The target was a bacterial DUF1093 domain-containing protein.

Target sequence: MAYSYTNSKGNTYYLHKKDTQLKNGRTQTIYFFAKTVRDDDSLDSVPAGYQVSESKNGLPVLKKAAG

Starting nanobody, numbered sequentially along the chain: QVQLQESGGGLVQAGGSLRLSCAASGTDIRYLEMGWYRQAPGKERELVASIYYEGSTDYADSVKGRFTISRDNAKNTVYLQMNSLKPEDTAVYYCAVDVGGIAGAGPDDRYWGQGTQVTVSS

In silico complex, binder last:
Amino acid sequence: MAYSYTNSKGNTYYLHKKDTQLKNGRTQTIYFFAKTVRDDDSLDSVPAGYQVSESKNGLPVLKKAAG
Amino acid sequence: QVQLQESGGGLVQAGGSLRLSCAASGTDIRYLEMGWYRQAPGKERELVASIYYEGSTDYADSVKGRFTISRDNAKNTVYLQMNSLKPEDTAVYYCAVDVGGIAGAGPDDRYWGQGTQVTVSS
């Protein structure tokens, strides 16, 4: 069960996490919302230290909390 | 460090086509919101097109049906195909990436390229 967010336009998005490998071999973790759930990548809750915000286009994004 | 490098701008006659490219480094753009913006002299920078993780896109009304944003994940590159160009499309075009989703990133939410000039003559 993925964390879901419904934006002000009525569109629902689901939170995911992906670990990507950069050219130098380091791993970069990216949190993102998508309209479909990919069970292997979905998150049940917002990670500690983050809050949900809407971009100018209505896409939910994570931002550091208490900033 | 995330960097964006735009290319493909230039001078083109009205009715013509151009394809802008934005090569990204320091992140995997597949999972991030990418967008093209433009700024004409004396005007505010405006959103032209956005592309999201699932491949959905948004366009400004002034470019719908003429411009197409796309992404090549293997090349970590976003494109803007501009067809049926009009003199009103003349502007500096900027590529942008929303980095709010990168774990451990600072408080900045968007990185910009240097911009590429598009000039449409009649």

All structures and binding outcomes described here were predicted by computation, and none was measured.

The first candidate was Tyr52→Met + Asp98→Phe + Ile102→Tyr. In the starting nanobody, which served as the baseline, Tyr52 of CDR2 hydrogen-bonded to target Asn57 and rested on Leu59. In CDR3, Asp98 grazed target Ser55 and Val61, and Ile102 lay against target Gln28. The candidate ranked worse. It could not be placed reliably on the target, so the cause remained unclear.

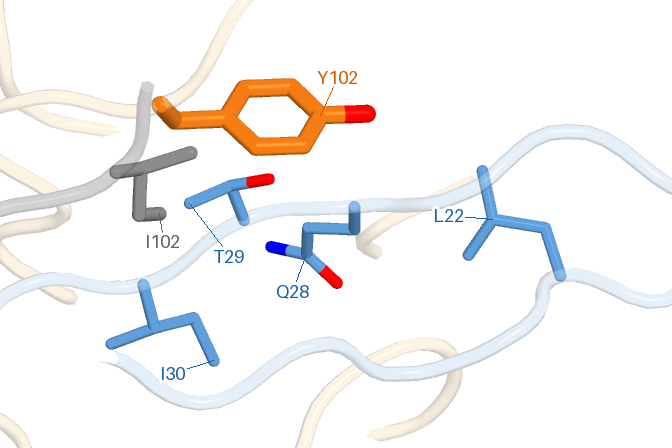
Ile102→Tyr is shown near target Leu22, Gln28 and Ile30, with the old side chain gray, the new one orange and target residues blue. These views use one predicted model apiece and draw its polar contacts as dashes; the description keeps to bonds found in a majority of the models.

The second candidate, Asp58→Gln + Gly101→Ser, changed a CDR2 aspartate at the edge of target Asn57 and a CDR3 glycine whose backbone hydrogen-bonded to that of target Tyr31. It ranked about level with the baseline and was not adopted. Gln58 settled against target Asn57, while Ser101 kept the backbone pairing and added a hydrogen bond to the backbone of target Leu62. Added contacts thus did not guarantee a gain.

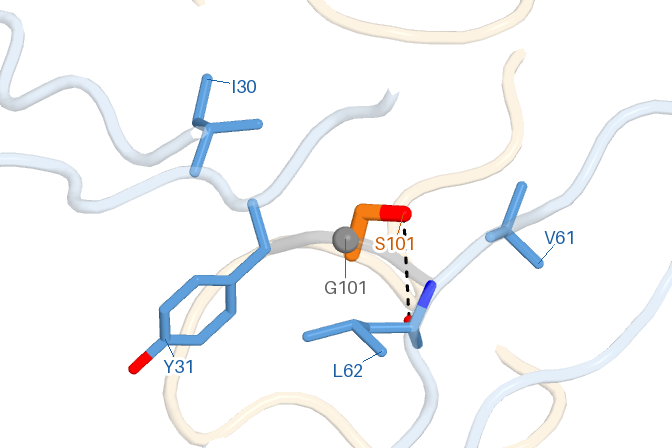
Gly101→Ser is shown with target Ile30, Tyr31, Val61 and Leu62.

Next came Asp28→Tyr + Asp58→Gly. Asp28, in CDR1, leaned on target Thr20, and Asp58 had only its faint contact with target Asn57. By the model, binding was about equally likely, and the baseline stood. Tyr28 covered target Thr20 and Leu22 and hydrogen-bonded to the backbone of Gln21, but these contacts did not explain the unchanged ranking.

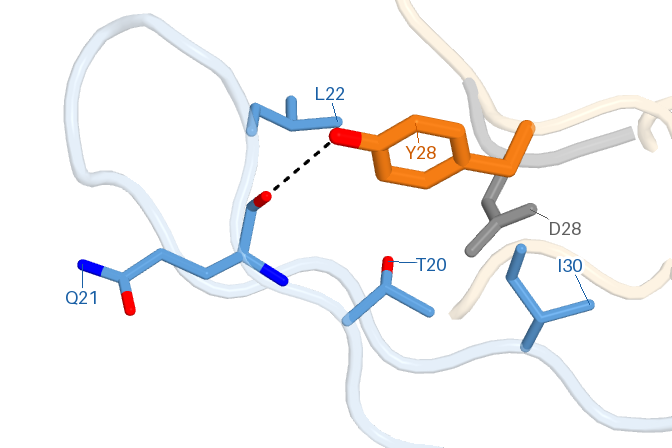
Asp28→Tyr is shown beside target Thr20, Gln21 and Leu22.

Glu33→Gly + Tyr53→Arg altered two loops. Glu33 of CDR1 hydrogen-bonded to target Asn57 and touched Leu59; Tyr53 of CDR2 lay against target Phe32, Ala34 and Arg38, hydrogen-bonding to the arginine. The pair was computed to be strongly unfavorable, and no dependable binding geometry emerged. Glycine could not supply the glutamate's side-chain contacts, and the new arginine may have been repelled by target Arg38.

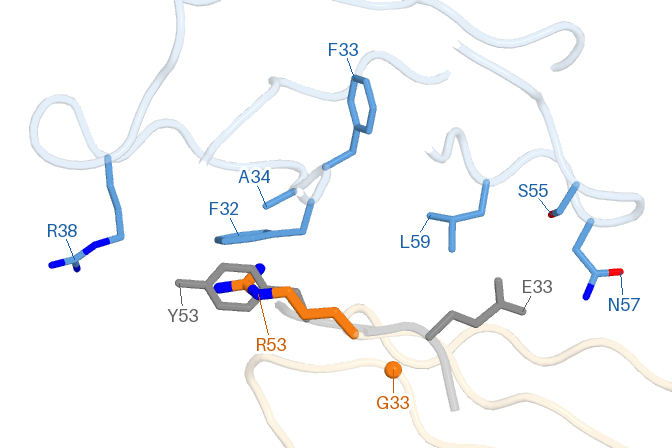
Tyr53→Arg + Glu33→Gly is shown with target Phe32, Arg38, Asn57 and Leu59.

Tyr53→Leu + Ala103→Gly replaced the same tyrosine along with a CDR3 alanine that touched target Thr29 and Tyr31 and paired with the Thr29 backbone. This candidate was inferior by the score, and its placement was uncertain. Losing the aromatic ring could have cost packing, while a flexible glycine could have loosened the backbone pairing.

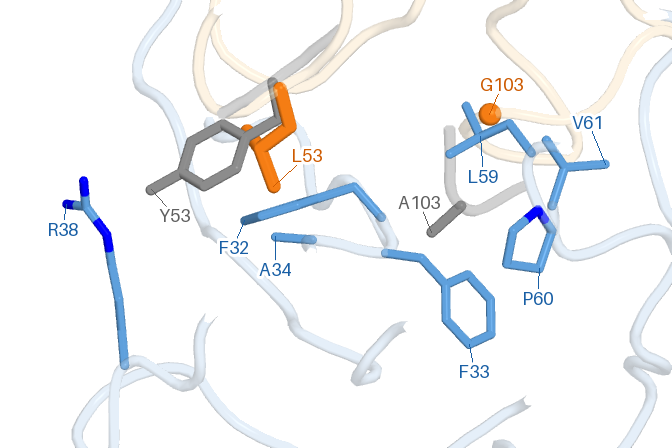
Tyr53→Leu + Ala103→Gly is overlaid on the baseline pose near target Phe32, Ala34, Arg38 and Leu59.

The sixth candidate, Gly101→Ser + Ala105→Phe, revisited the glycine paired with target Tyr31 and changed a CDR3 alanine that skimmed target Lys64. It ranked better and became the baseline. Ser101 again bonded to the backbones of target Tyr31 and Leu62, whereas Phe105 still only skimmed Lys64. Elsewhere, binder Tyr53 gained contact with target Phe33 and Leu59, and CDR1 gave up some packing on target Thr20 and Ile30. Since the serine had brought no gain alongside Gln58, the phenylalanine or the combination may have mattered, though the contacts of Phe105 did not show how.

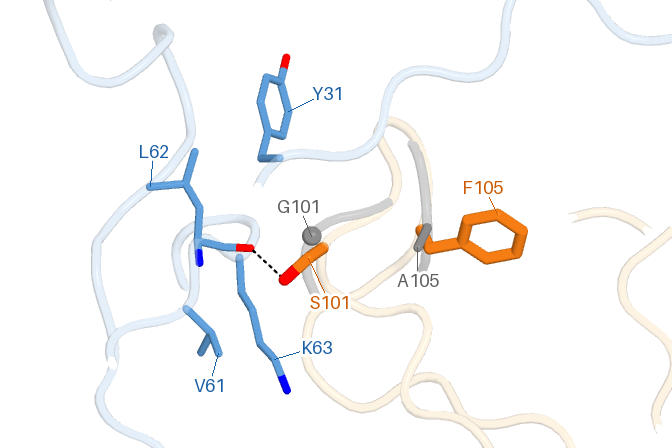
Gly101→Ser + Ala105→Phe is shown with target Tyr31, Val61, Leu62 and Lys63.

Glu33→Pro + Glu54→Asp + Ile102→Val was built on this baseline, in which Glu33 had no persistent target contact, Glu54 of CDR2 touched target Leu59, and Ile102 touched target Gln28. The candidate was much less likely to bind, by the model. Pro33 scarcely reached target Val61, Asp54 had no stable partner, and Val102 stayed on Gln28. The salt bridge from binder Asp98 to target Lys63 and the hydrogen bond from binder Ser56 to target Asn57 disappeared, suggesting a disturbance beyond the mutated sites.

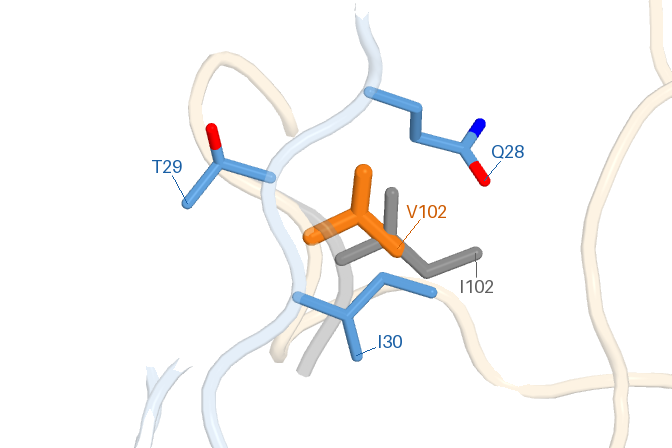
Ile102→Val is shown with target Gln28, Thr29 and Ile30.

The eighth candidate, Glu54→Asp + Ile102→Val, shortened the same side chains facing target Leu59 and Gln28 without introducing proline. It ranked far worse than the baseline, so proline was not needed for a large loss. Both contacts survived and Val102 also reached target Ile30, but binder Gly26 lost its backbone hydrogen bond to target Gln28. A small shift around that glutamine was a possible cause.

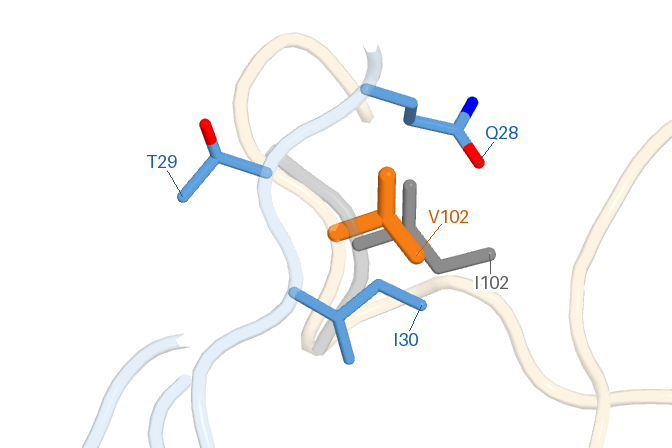
Target Gln28, Thr29 and Ile30 are drawn around Ile102→Val.

Tyr52→Asp + Glu54→Asp + Asp58→Gln lay wholly within CDR2. Tyr52 covered target Ser55, Asn57 and Leu59, Glu54 touched that leucine, and Asp58 brushed target Lys56. The combination was computed to be favorable, and all three mutations entered the baseline. Both new aspartates met target Leu59, while Gln58 lay along target Lys56 and hydrogen-bonded to Asn57. Binder Tyr53 gained packing on target Phe32 and a hydrogen bond to the Phe33 backbone. Smaller neighbors may have let this tyrosine seat better, although no mutation could be credited alone. The presence of Asp54 here also cast suspicion on Val102 in the preceding losses.

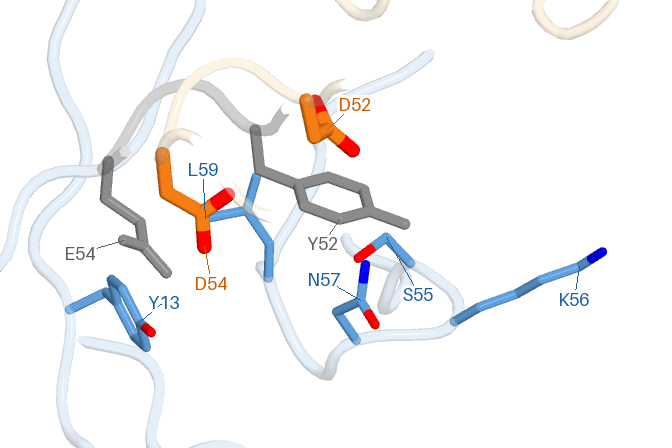
Tyr52→Asp + Glu54→Asp is shown with target Ser55, Lys56, Asn57 and Leu59.

The tenth candidate was Tyr31→Phe + Tyr53→Arg. Binder Tyr31, in CDR1, rested on target Lys18, Ile30 and Phe32. Tyr53 now contacted target Phe32 and Leu59 and hydrogen-bonded to the backbones of Phe33 and Pro60. By the score, the candidate was far inferior. Phe31 preserved the tyrosine's packing, but Arg53 kept only the contacts with target Phe32 and Phe33. Position 53 was therefore the likelier source, perhaps because a flexible, charged chain fitted poorly between hydrophobic residues.

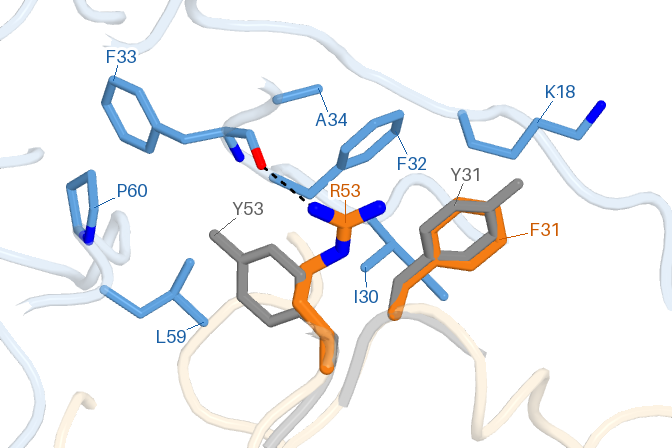
Tyr53→Arg + Tyr31→Phe is shown with target Lys18, Ile30, Phe32, Leu59 and Pro60.

In Asp54→Ser + Asp98→Arg + Gly100→Pro, the outgoing Asp54 touched target Leu59, Asp98 formed a salt bridge with target Lys63, and Gly100 of CDR3 lightly met target Leu62, Lys63 and Lys64. The candidate ranked far worse and yielded no trustworthy complex. Charge reversal opposite the lysine was one plausible cause, and the backbone restriction imposed by proline was another.

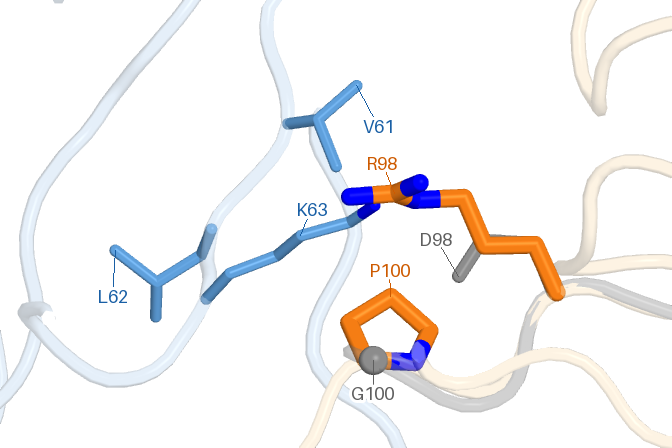
Gly100→Pro + Asp98→Arg is overlaid on the baseline pose beside target Val61, Leu62 and Lys63.

Gly100→Pro + Ile102→Lys + Ala103→Pro changed that same glycine, the isoleucine on target Gln28, and the alanine paired with target Thr29. It was computed to be highly unfavorable, with no reliable placement. Proline lacks a backbone amide hydrogen and allows few conformations, so it probably hindered CDR3 from lying along the target strand, though the lysine may also have contributed.

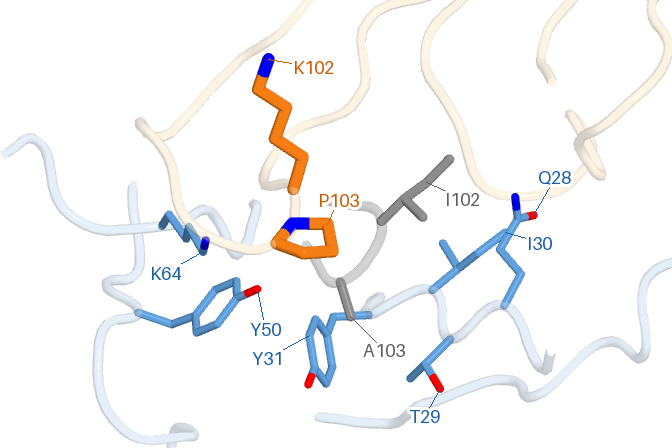
Ala103→Pro + Ile102→Lys is overlaid on the baseline pose beside target Gln28, Thr29, Ile30 and Tyr31.

The thirteenth candidate was Ser101→Tyr + Phe105→Tyr. Ser101 linked the backbones of target Tyr31 and Leu62, while Phe105 made glancing contact with target Lys64. Binding became far less likely, by the model, and the new contacts could not be assigned with confidence. Glycine and serine had both fitted at position 101, which suggested too little room for a ring, but the added hydroxyl at 105 was not tested separately.

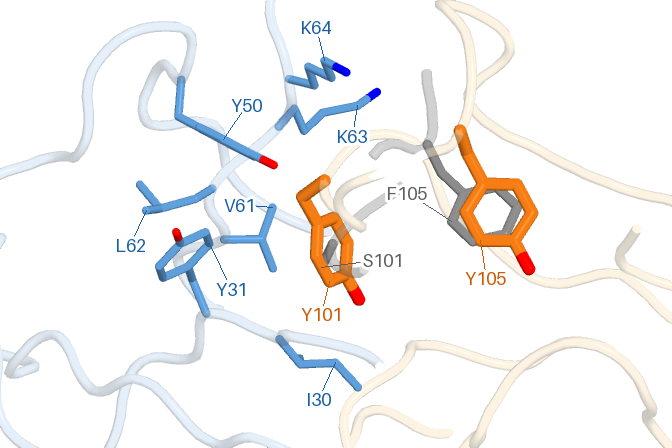
Ser101→Tyr + Phe105→Tyr is shown with target Tyr31, Tyr50, Leu62 and Lys64.

Asp52→Tyr + Tyr53→Ile + Asp54→Leu replaced the CDR2 residues gathered around target Leu59, including the tyrosine bonded to the target backbone. The candidate ranked much worse. Tyr52 regained its earlier contacts, Leu54 touched target Tyr13 and Leu59, and Ile53 met target Phe32 and Leu59 without the tyrosine's hydrogen bonds. Hydrophobic contact alone seemed insufficient here, although renewed bulk at 52 could also have mattered.

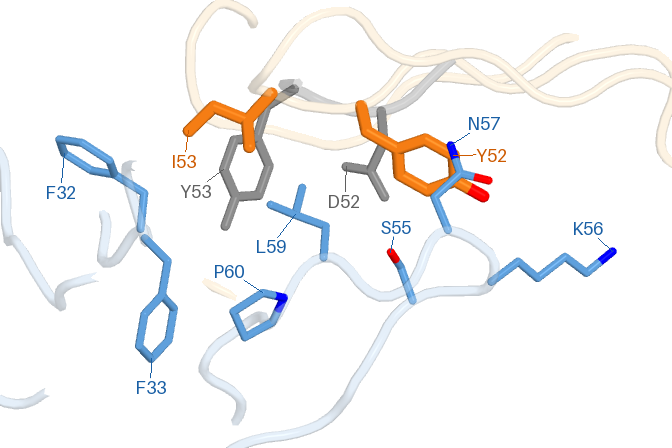
Tyr53→Ile + Asp52→Tyr is shown with target Phe32, Phe33, Asn57, Leu59 and Pro60.

Gln58→Asp + Ala103→Pro exchanged the glutamine contacting target Lys56 and Asn57 and the alanine paired with target Thr29. The result was greatly inferior by the score. Asp58 gained a salt bridge to target Lys56 but lacked the bond to Asn57. Pro103 still touched target Thr29 and Tyr31, yet its backbone pairing was gone. Because aspartate had served at 58 in earlier baselines, proline was the stronger suspect.

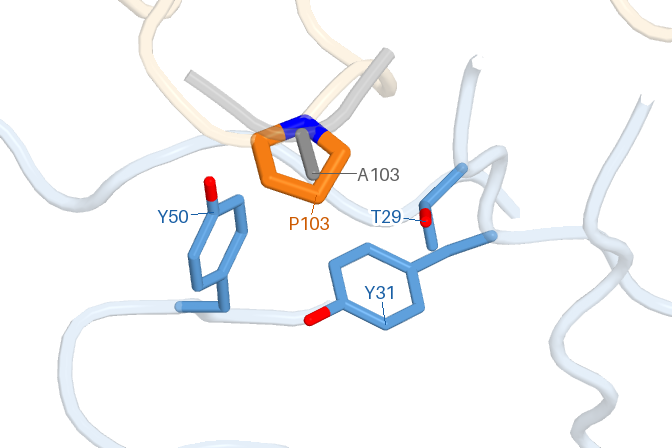
Ala103→Pro is shown with target Thr29, Tyr31 and Tyr50.

The sixteenth candidate was Gly26→Lys + Ser56→Ala + Gly104→Asn. The backbones of Gly26 in CDR1 and Gly104 in CDR3 hydrogen-bonded to target Gln28 and Tyr50, respectively, and Ser56 in CDR2 bonded to target Asn57. The set was computed to be very unfavorable. Lys26 merely brushed target Leu22, and Ala56 touched target Asn57 without a hydrogen bond. Asn104 kept its backbone bond, but binder Pro107 lost its hold on target Lys63. The penalty may have been spread over all three loops.

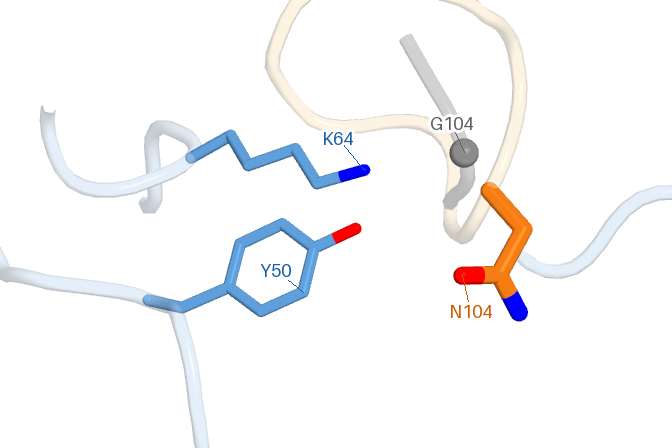
Gly104→Asn is shown with target Tyr50 and Lys64.

Tyr31→Asp + Ser56→Gly replaced the binder ring lying on target Lys18, Ile30 and Phe32, together with the serine bonded to target Asn57. This candidate ranked far worse. Asp31 formed a salt bridge with target Lys18 and still touched Ile30 and Phe32, while Gly56 bonded to target Asn57 through its backbone. A carboxylate probably covered the hydrophobic patch poorly, and binder Arg30, now close to the like charge of target Lys18, may have offset the salt bridge.

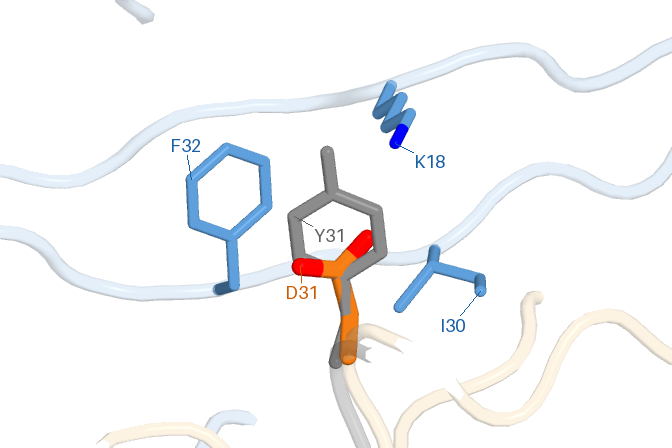
Binder Tyr31→Asp is shown with target Lys18, Ile30 and Phe32.

Tyr53→Phe + Asp54→Gln changed the tyrosine bonded to the backbones of target Phe33 and Pro60 and the aspartate resting on target Leu59. By the model, the candidate was much less likely to bind. Phe53 nestled against target Phe32, Phe33 and Leu59 but made no hydrogen bonds, and Gln54 had only faint contacts. This pointed to a role for the tyrosine hydroxyl, without separating it from the change at 54.

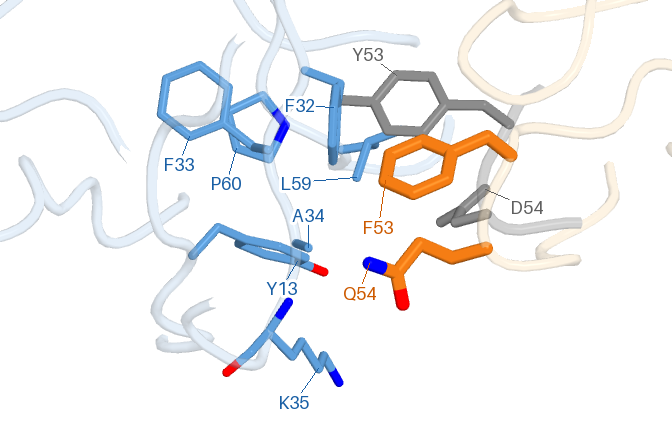
Tyr53→Phe + Asp54→Gln is shown with target Tyr13, Phe32, Phe33, Leu59 and Pro60.

The best design overall was the ninth candidate, carrying Tyr52→Asp + Glu54→Asp + Asp58→Gln + Gly101→Ser + Ala105→Phe. It ranked far better than the starting nanobody, and its interface was predicted with moderate confidence.

Final sequence: QVQLQESGGGLVQAGGSLRLSCAASGTDIRYLEMGWYRQAPGKERELVASIDYDGSTQYADSVKGRFTISRDNAKNTVYLQMNSLKPEDTAVYYCAVDVGSIAGFGPDDRYWGQGTQVTVSS

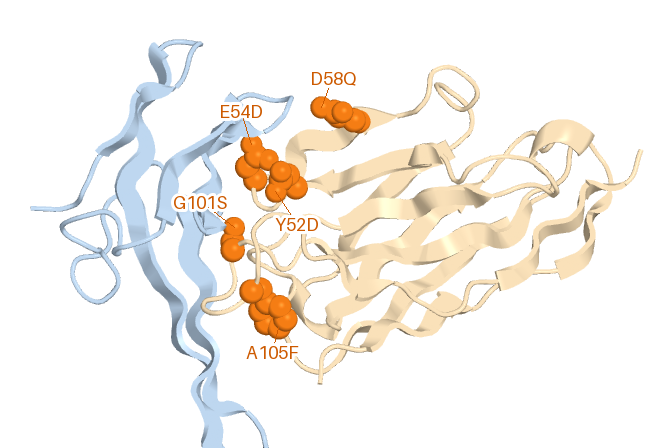
The whole final complex is shown with the target pale blue, the binder pale orange and the side chains that differ from the start as orange spheres.

Against this target, the predictions favored a CDR3 whose backbone paired with the strand bearing target Thr29 and Tyr31. The preferred binder residues were a small serine at 101, isoleucine at 102, alanine at 103 and glycine at 104, with an acidic residue at 98 opposite target Lys63. Phe105 accompanied a gain for no evident structural reason. In CDR2, the predictions favored Tyr53, offering both a ring for target Phe32 and Leu59 and a hydroxyl for the nearby backbone. Short aspartates flanked it, and polar Ser56 and Gln58 engaged target Asn57. In CDR1, they favored an aromatic residue at 31 over target Ile30 and Phe32, with Gly26 and Thr27 hydrogen-bonding to target Gln28.

The changes to avoid, all inferred from combined mutations, were proline at binder position 100 or 103, bulk at 101, positive charge at 98, aspartate at 31, and each replacement tried for Tyr53 or Ile102. In these predictions, a new salt bridge did not rescue a candidate that had given up backbone pairing or aromatic packing.